# A nanobody against a bacterial thioesterase superfamily protein

Target sequence: MDNDFEIINRHLVVSKDLNFYGNLHGGVMLLWIDEAGYLYAVEKIGYANLVTVSLENVRFQNPARNGDAVVVQGRIKTVGRSSLTIQTRALVRDPEGPREIITCDITYVCLKDGKPFSYFKSPDYLQRAK

Starting nanobody sequence: EVQLLESGGGEVQPGGSLRLSCAASGFTISDSMMSWYRQAPGKQREWVSVISEDGKYFYAESVKGRFTISRDNAKNTLYLQMSSLRAEDTAVYYCTSRKLTSEVPAEDTEYWGQGTLVTVKP

The predicted pose of the binder on its target:
């Protein structure tokens, strides 16, 4: 287990999520990854007006199937002035060990009035830093 | 010429403390976003902490409550006070600086130090 990866959320794969071959649709998995990355970024920087600007190093490792409980995890990879890159991954627990579904690095940019905004503040966060 | 020179690394017992320093030259650190990153042998580099120009800061979850980022503008030096050190904190620690260019807000000029080794022994 990587020390900094945190669970963000979970999704149950159901029949509506499947592609023609009976596996979790790649587009649905990407949607879950982007939503999780956004929520994680907002929680960490306390600012909700973020846009996704890039997905990098996207690798589909193994399929997820009907009935799988997909766990989405993330951690901060890099911190820019108005941007935040979240390293995300999704996995399913099999009896033999974790089965990794996707890995992806997602970069978000903070916006104010439609322009990049250099702001990584939370009053609560500063108080907790001691 | 921009330079970042880290110091203060060394060997320490579990539960011990170290203060890392990053002496900056060629720019004023209060005009830059300053960060610490670390890389353990055989692992990916990971972010540790950041302090912005206006003094706002935050930490990676694994170091919250144990590490404190700060700076001394008069000495143009960034610090990382590390306490309650654990074996998993063993890594080369890097100081970084990002300066915003006025015309392309998503582009930063990024500078890196050469690193200082922290080893937490049993």
């Amino acid at each position: 287990m990587d020390n900094d990866f945190e669970i963000i959320n979970r999704h149950l794969v159901v029949s509506k999520d499947l592609n023609f071959y009976g596996n979790l649709h790649g587009g649905v998995m990407l949607l879950w990854i982007d939503e999780a990355g956004y929520l994680y970024a907002v929680e960490k920087i306390g600012y909700a007006n973020l846009v996704t600007v890039s997905l990098e190093n996207v690798r589909f490792q193994n399929p997820a199937r009907n009935g799988d409980a997909v766990v989405v995890q993330g951690r901060i990879k890099t911190v820019g002035r108005s941007s935040l890159t979240i390293q995300t991954r999704a996995l399913v627990r099999d009896p033999e060990g974790p089965r990794e579904i996707i890995t992806c690095d997602i970069t978000y940019v903070c916006l104010k009035d439609g322009k990049p905004f250099s702001y990584f503040k939370s009053p609560d966060y500063l108080q907790r830093a001691k | 010429e921009v330079q970042l020179l880290e110091s203060g690394g060394g060997e320490v017992q579990p539960g011990g403390s170290l203060r890392l320093s990053c002496a900056a030259s060629g720019f004023t650190i209060s005009d830059s976003m300053m960060s610490w990153y670390r890389q353990a042998p055989g692992k990916q580099r990971e972010w540790v902490s950041v302090i912005s120009e206006d003094g706002k800061y935050f930490y990676a979850e694994s170091v919250k409550g144990r590490f404190t980022i700060s700076r001394d503008n008069a000495k143009n030096t960034l610090y990382l006070q590390m306490s309650s050190l654990r074996a998993e904190d063993t890594a080369v620690y890097y100081c970084t600086s990002r300066k915003l260019t006025s015309e392309v807000p998503a582009e930063d000029t990024e500078y890196w130090g050469q690193g200082t080794l922290v080893t937490v022994k049993p």

The site on the thioesterase centred on a strand carrying Ile76 and Val79, the following Gly80–Arg81 loop, and Phe120 in a nearby helix. The nanobody's framework and CDR2 covered the strand, while all three CDR loops converged on target Arg81. Both chains are numbered sequentially.

All structures and binding effects here were computed, so they are plausible estimates rather than measurements.

## The CDR2 flank and the target's Arg81 loop

The first step, Y59W in CDR2, left predicted affinity about the same. The tyrosine had no consistent partner, whereas the larger tryptophan reached target Arg128, and binder Lys56 met target Tyr125. These additions brought no evident benefit, and the starting design was retained.

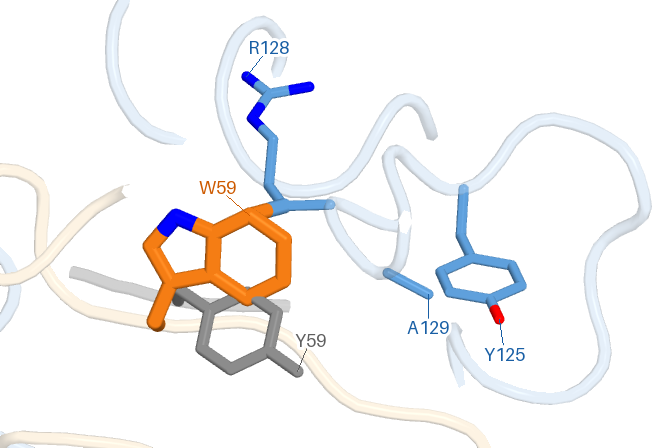
Y59W near target Tyr125, Arg128 and Ala129, with the old side chain gray, the new one orange and target residues blue. Here and below, any dashes link polar atoms that lie close in one sampled model; a bond that most other predictions lack is treated as absent in the text.

D108W in CDR3 was expected to reduce affinity greatly. The aspartate had formed a salt bridge with target Arg81; with tryptophan, the nanobody could not be placed reliably. Lost charge pairing, added bulk or both may have been responsible.

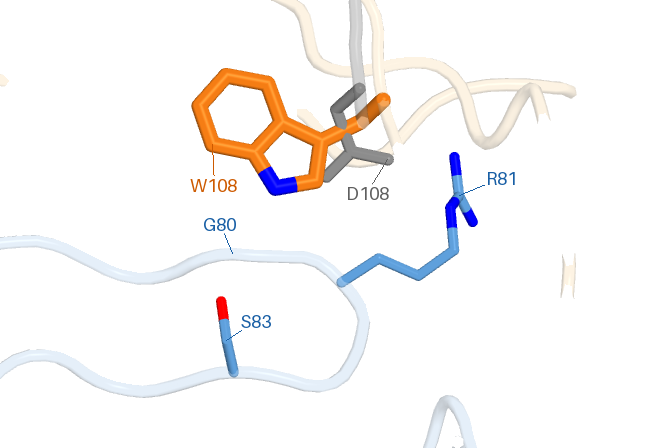
D108W overlaid on the earlier pose, with target Gly80, Arg81 and Ser83.

L100Y, also in CDR3, was about level by the score and was not kept. Both side chains lay against target Arg81, suggesting that either an aliphatic or an aromatic surface could serve. New contacts from binder Lys56 and Tyr57 to target Tyr125 gave no net advantage.

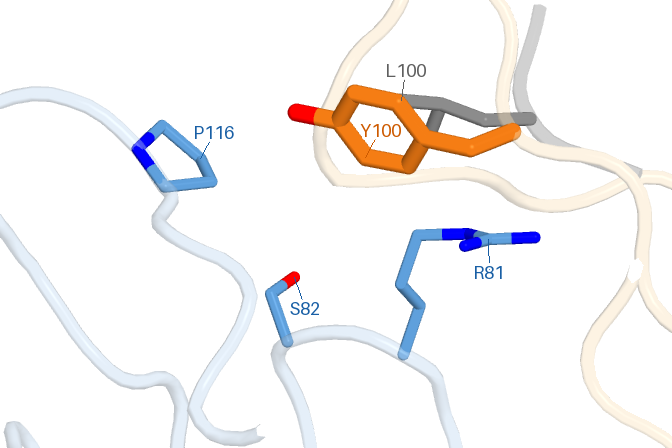
L100Y beside target Arg81, Ser82 and Pro116.

Combining M33T in CDR1 with E53Y in CDR2 produced a far poorer predicted binder. The methionine had rested against target Gly80, Arg81 and Phe120, and the glutamate had paired with Arg81. The variant had no dependable binding geometry. Shortening a nonpolar side chain and removing a complementary charge could each have hurt, but their effects were not separated.

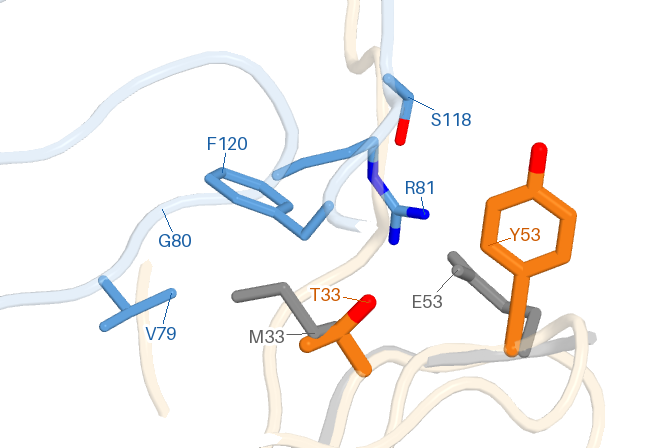
M33T and E53Y overlaid on the earlier pose, with target Val79, Gly80, Arg81, Ser118 and Phe120.

The CDR3 substitution R98V was inferior by the score. Binder Arg98 had touched target Gly80 and made a backbone hydrogen bond to Arg81. Valine lay against Arg81 without that bond, and the nanobody shifted, losing its Asp108 salt bridge and the hydrogen bond from its Gln44 to target Gln87. Arg98 therefore seemed to help set the orientation of the whole interface.

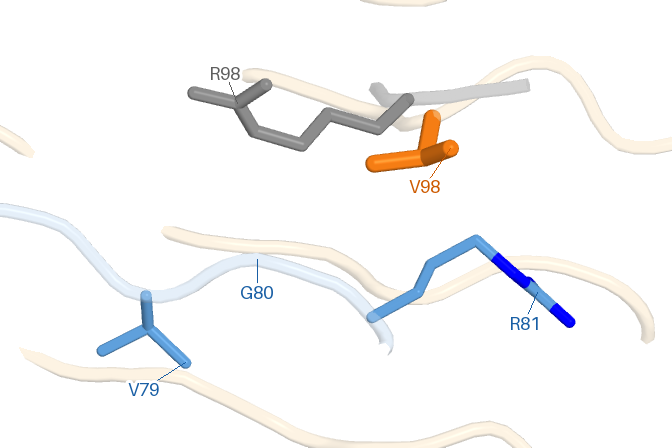
R98V beside target Val79, Gly80 and Arg81.

## Around the target's Pro116 and Phe120

P105K in CDR3 made little difference to expected affinity and was set aside. Proline had touched target Pro116, while lysine found no lasting partner. That contact between rings appeared dispensable in this background.

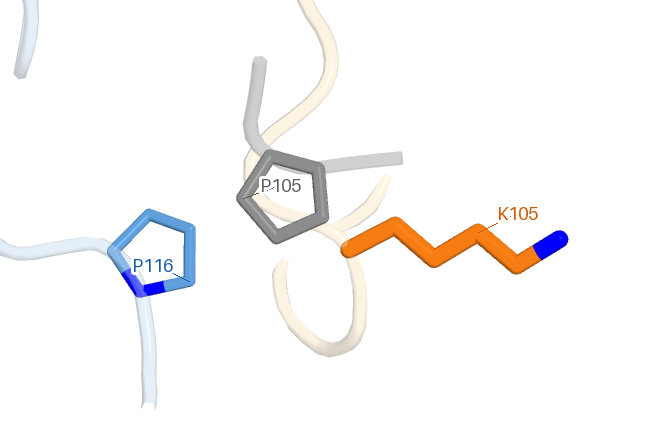
P105K near target Pro116.

M33Y in CDR1 together with F58M in CDR2 gave a predicted binder comparable to the start, which remained the best design so far. Tyr33 gave up target Phe120 but hydrogen-bonded to the Arg81 backbone. Met58 kept the phenylalanine's contact with target Phe120 while losing Ile76 and Val79. Elsewhere, binder Glu46 paired with target Arg75, but the binder's Tyr37 and Arg98 lost hydrogen bonds and its Asp108 lost the salt bridge. Gains and losses may have cancelled.

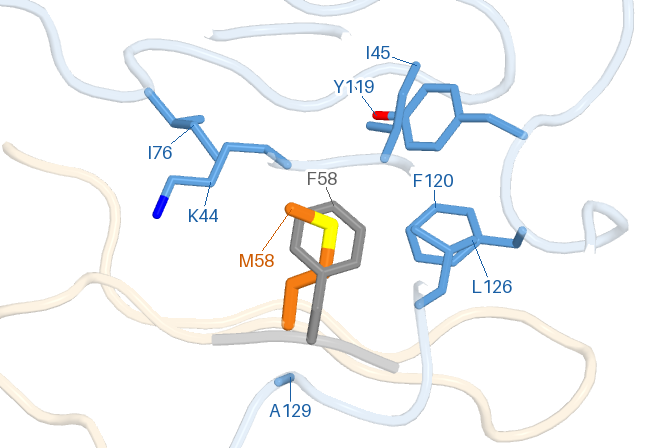
F58M among target Lys44, Ile45, Ile76, Tyr119, Phe120, Leu126 and Ala129.

M33L alone was expected to enhance affinity, and it became the best design so far. Leucine kept methionine's contacts with target Gly80 and Phe120, though not Arg81. Binder Glu46 gained a salt bridge to target Arg75, and binder Ser62 a backbone hydrogen bond to target Asp4. Glycine leaves the backbone open to close approach, and a compact, less flexible hydrophobic side chain may have fitted better between it and the phenyl ring.

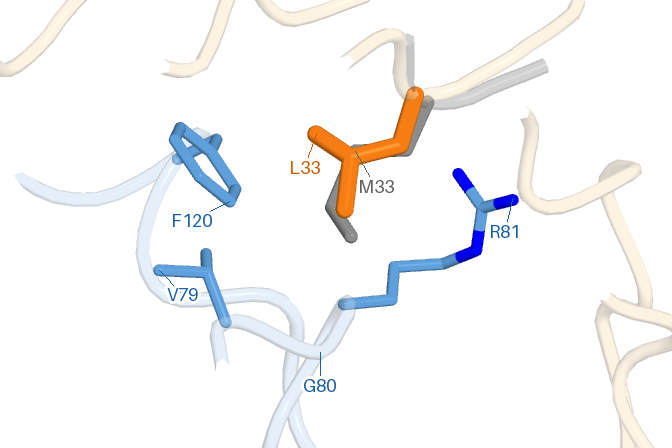
M33L beside target Val79, Gly80, Arg81 and Phe120.

Adding K56F in CDR2 yielded a poorer predicted binder. In the Leu33 design, Lys56 lay along target Phe120 and hydrogen-bonded to its backbone. Phenylalanine instead met target Tyr125, Leu126 and Ala129. Lysine offers both a nonpolar stem and a hydrogen-bonding tip, a combination that the new packing apparently could not replace.

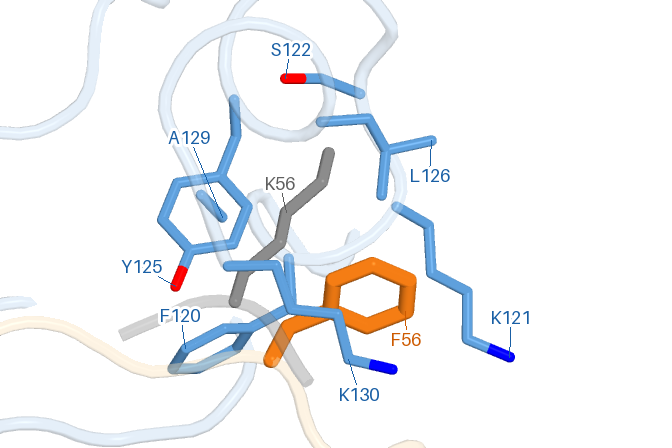
K56F with target Phe120, Lys121, Ser122, Tyr125, Leu126, Ala129 and Lys130.

The next step paired F58L in CDR2 with K99I in CDR3 and was superior by the score; both were carried forward with M33L. Phe58 had by then settled against target Tyr119 and Phe120, whereas leucine contacted Phe120 and Tyr125. Binder Tyr57 also reached target Gln127. Residue 99 only grazed target Arg81 before and after, although removing a positive charge near that arginine could have helped. Neither substitution could be credited alone.

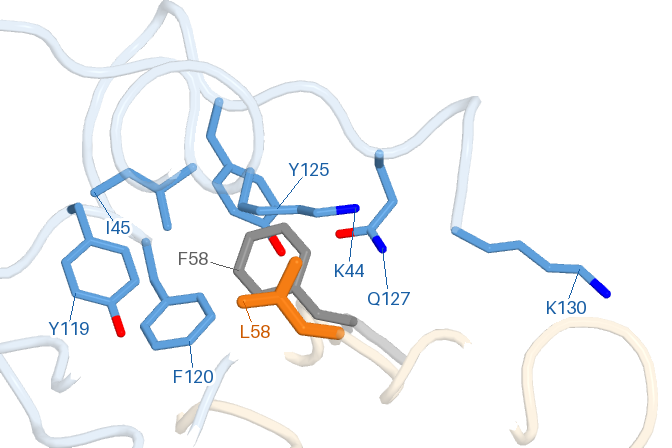
F58L among target Lys44, Ile45, Tyr119, Phe120, Tyr125, Gln127 and Lys130.

## CDR3 opposite the target's Arg81

D108Y was far inferior by the score to this new best design so far. Tyrosine still lay against target Arg81 but could not form aspartate's salt bridge, and the hydrogen bonds from binder Gln44 and Arg98 disappeared. Together with the tryptophan variant, this suggested that an aromatic ring was no substitute for a small acidic group here.

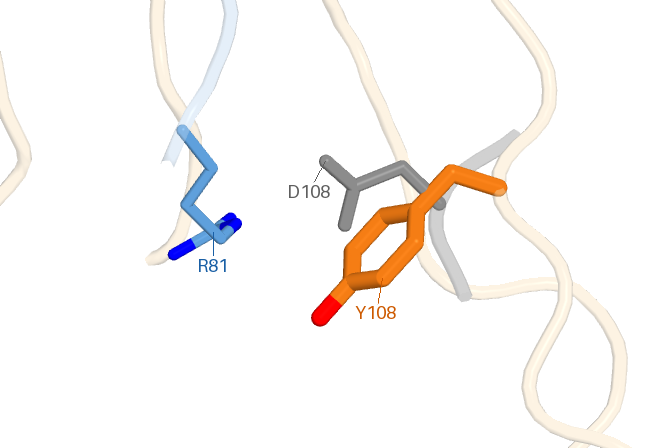
D108Y beside target Arg81.

## CDR2 between the target's Lys44 and Tyr125

With L58I, affinity was expected to fall. Isoleucine touched target Phe120 and Tyr125 just as leucine had, so the contacts did not explain the difference. Branching closer to the backbone may have made the fit less comfortable.

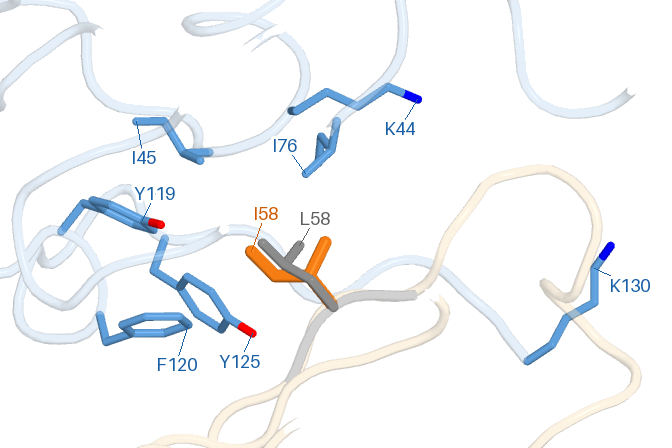
L58I among target Lys44, Ile45, Ile76, Tyr119, Phe120, Tyr125 and Lys130.

The double substitution K56D and L58R made a poorer predicted binder. Both positions left target Phe120 and Tyr125: Asp56 formed a salt bridge with target Lys130, and Arg58 hydrogen-bonded to the backbone of target Lys44. Binder Tyr37 gained contact with target Thr78, but binder Tyr57 lost its hold on Tyr125 and Gln127. The new polar links apparently did not repay the loss of packing on the aromatic patch.

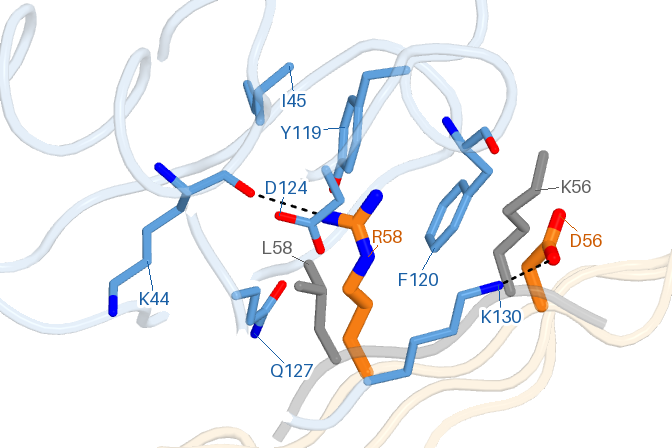
K56D and L58R with target Lys44, Ile45, Tyr119, Phe120, Asp124, Gln127 and Lys130.

L58R by itself was expected to reduce affinity sharply, so leucine stayed. Arginine again abandoned the aromatic pair, this time bonding to the backbone of target Glu43 and Lys44. The nanobody moved, losing its Glu46 salt bridge and the contacts of its Lys56 and Tyr57 with target Tyr125. The milder loss in the preceding step suggested that Asp56 had partly offset the added positive charge near the target's lysines.

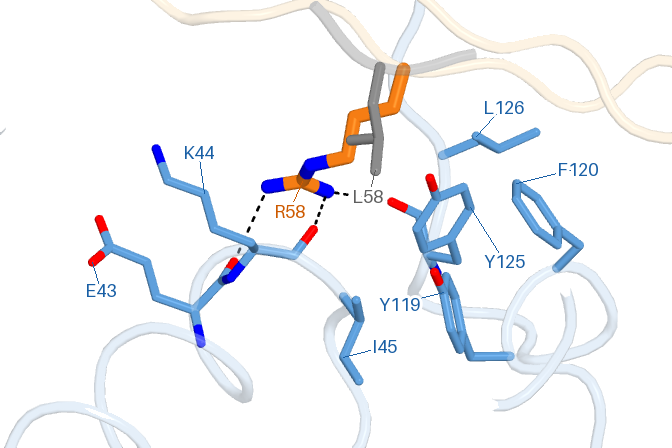
L58R among target Glu43, Lys44, Ile45, Tyr119, Phe120, Tyr125 and Leu126.

## The CDR3 rim

V104D in CDR3 gave a better predicted binder and was kept. Valine had made no stable contact, and aspartate merely brushed target Pro116. The neighbouring binder Pro105, however, now nestled against target Arg81, Pro116 and Phe117. The benefit may thus have been indirect, arising from loop shape or from extra negative charge in the vicinity of Arg81.

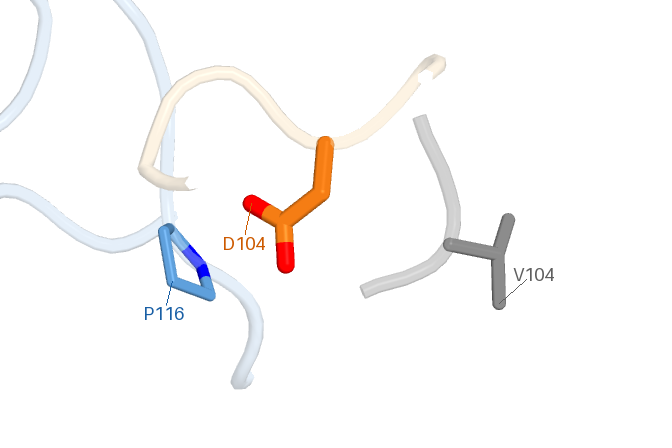
V104D near target Pro116, with the old binder overlaid on the new pose.

## The interface as a whole

The best design overall carried M33L, F58L, K99I and V104D, and was a far better predicted binder than the start, with a confidently modelled interface.

Final nanobody sequence: EVQLLESGGGEVQPGGSLRLSCAASGFTISDSLMSWYRQAPGKQREWVSVISEDGKYLYAESVKGRFTISRDNAKNTLYLQMSSLRAEDTAVYYCTSRILTSEDPAEDTEYWGQGTLVTVKP

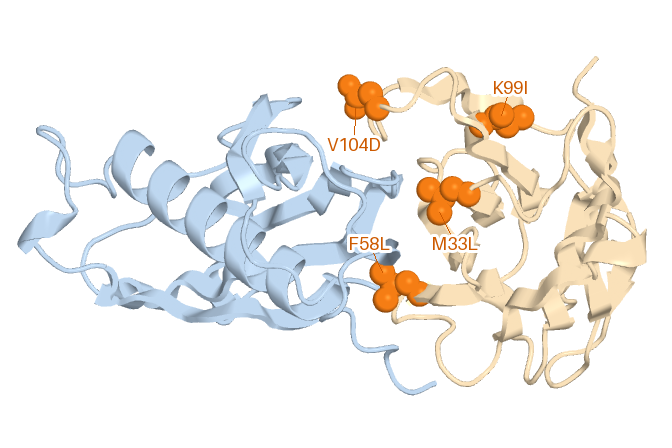
The final complex, with the target pale blue, the binder pale orange and side chains differing from the start as orange spheres.

The predictions favored a binder that surrounded target Arg81 with acidic Glu53 and Asp108, nonpolar Leu100 and Pro105, and a backbone hydrogen bond from Arg98. They also favored hydrophobic cover for target Ile76, Val79 and Phe120, supplied by Trp47, Val50 and leucines at 33 and 58; in the final model, Leu58 lay against Ile76. At the edges, lysine was preferred at binder position 56, where it could both touch target Phe120 and bond to its backbone, and aspartate was preferred to valine at 104.

The changes to avoid were aromatic rings at binder positions 108 and 56, valine at 98, isoleucine or arginine at 58, and the combination of Thr33 with Tyr53. Additional peripheral contacts did not reliably raise predicted affinity; charge and side-chain shape around the target's Arg81 and Phe120 appeared to matter more.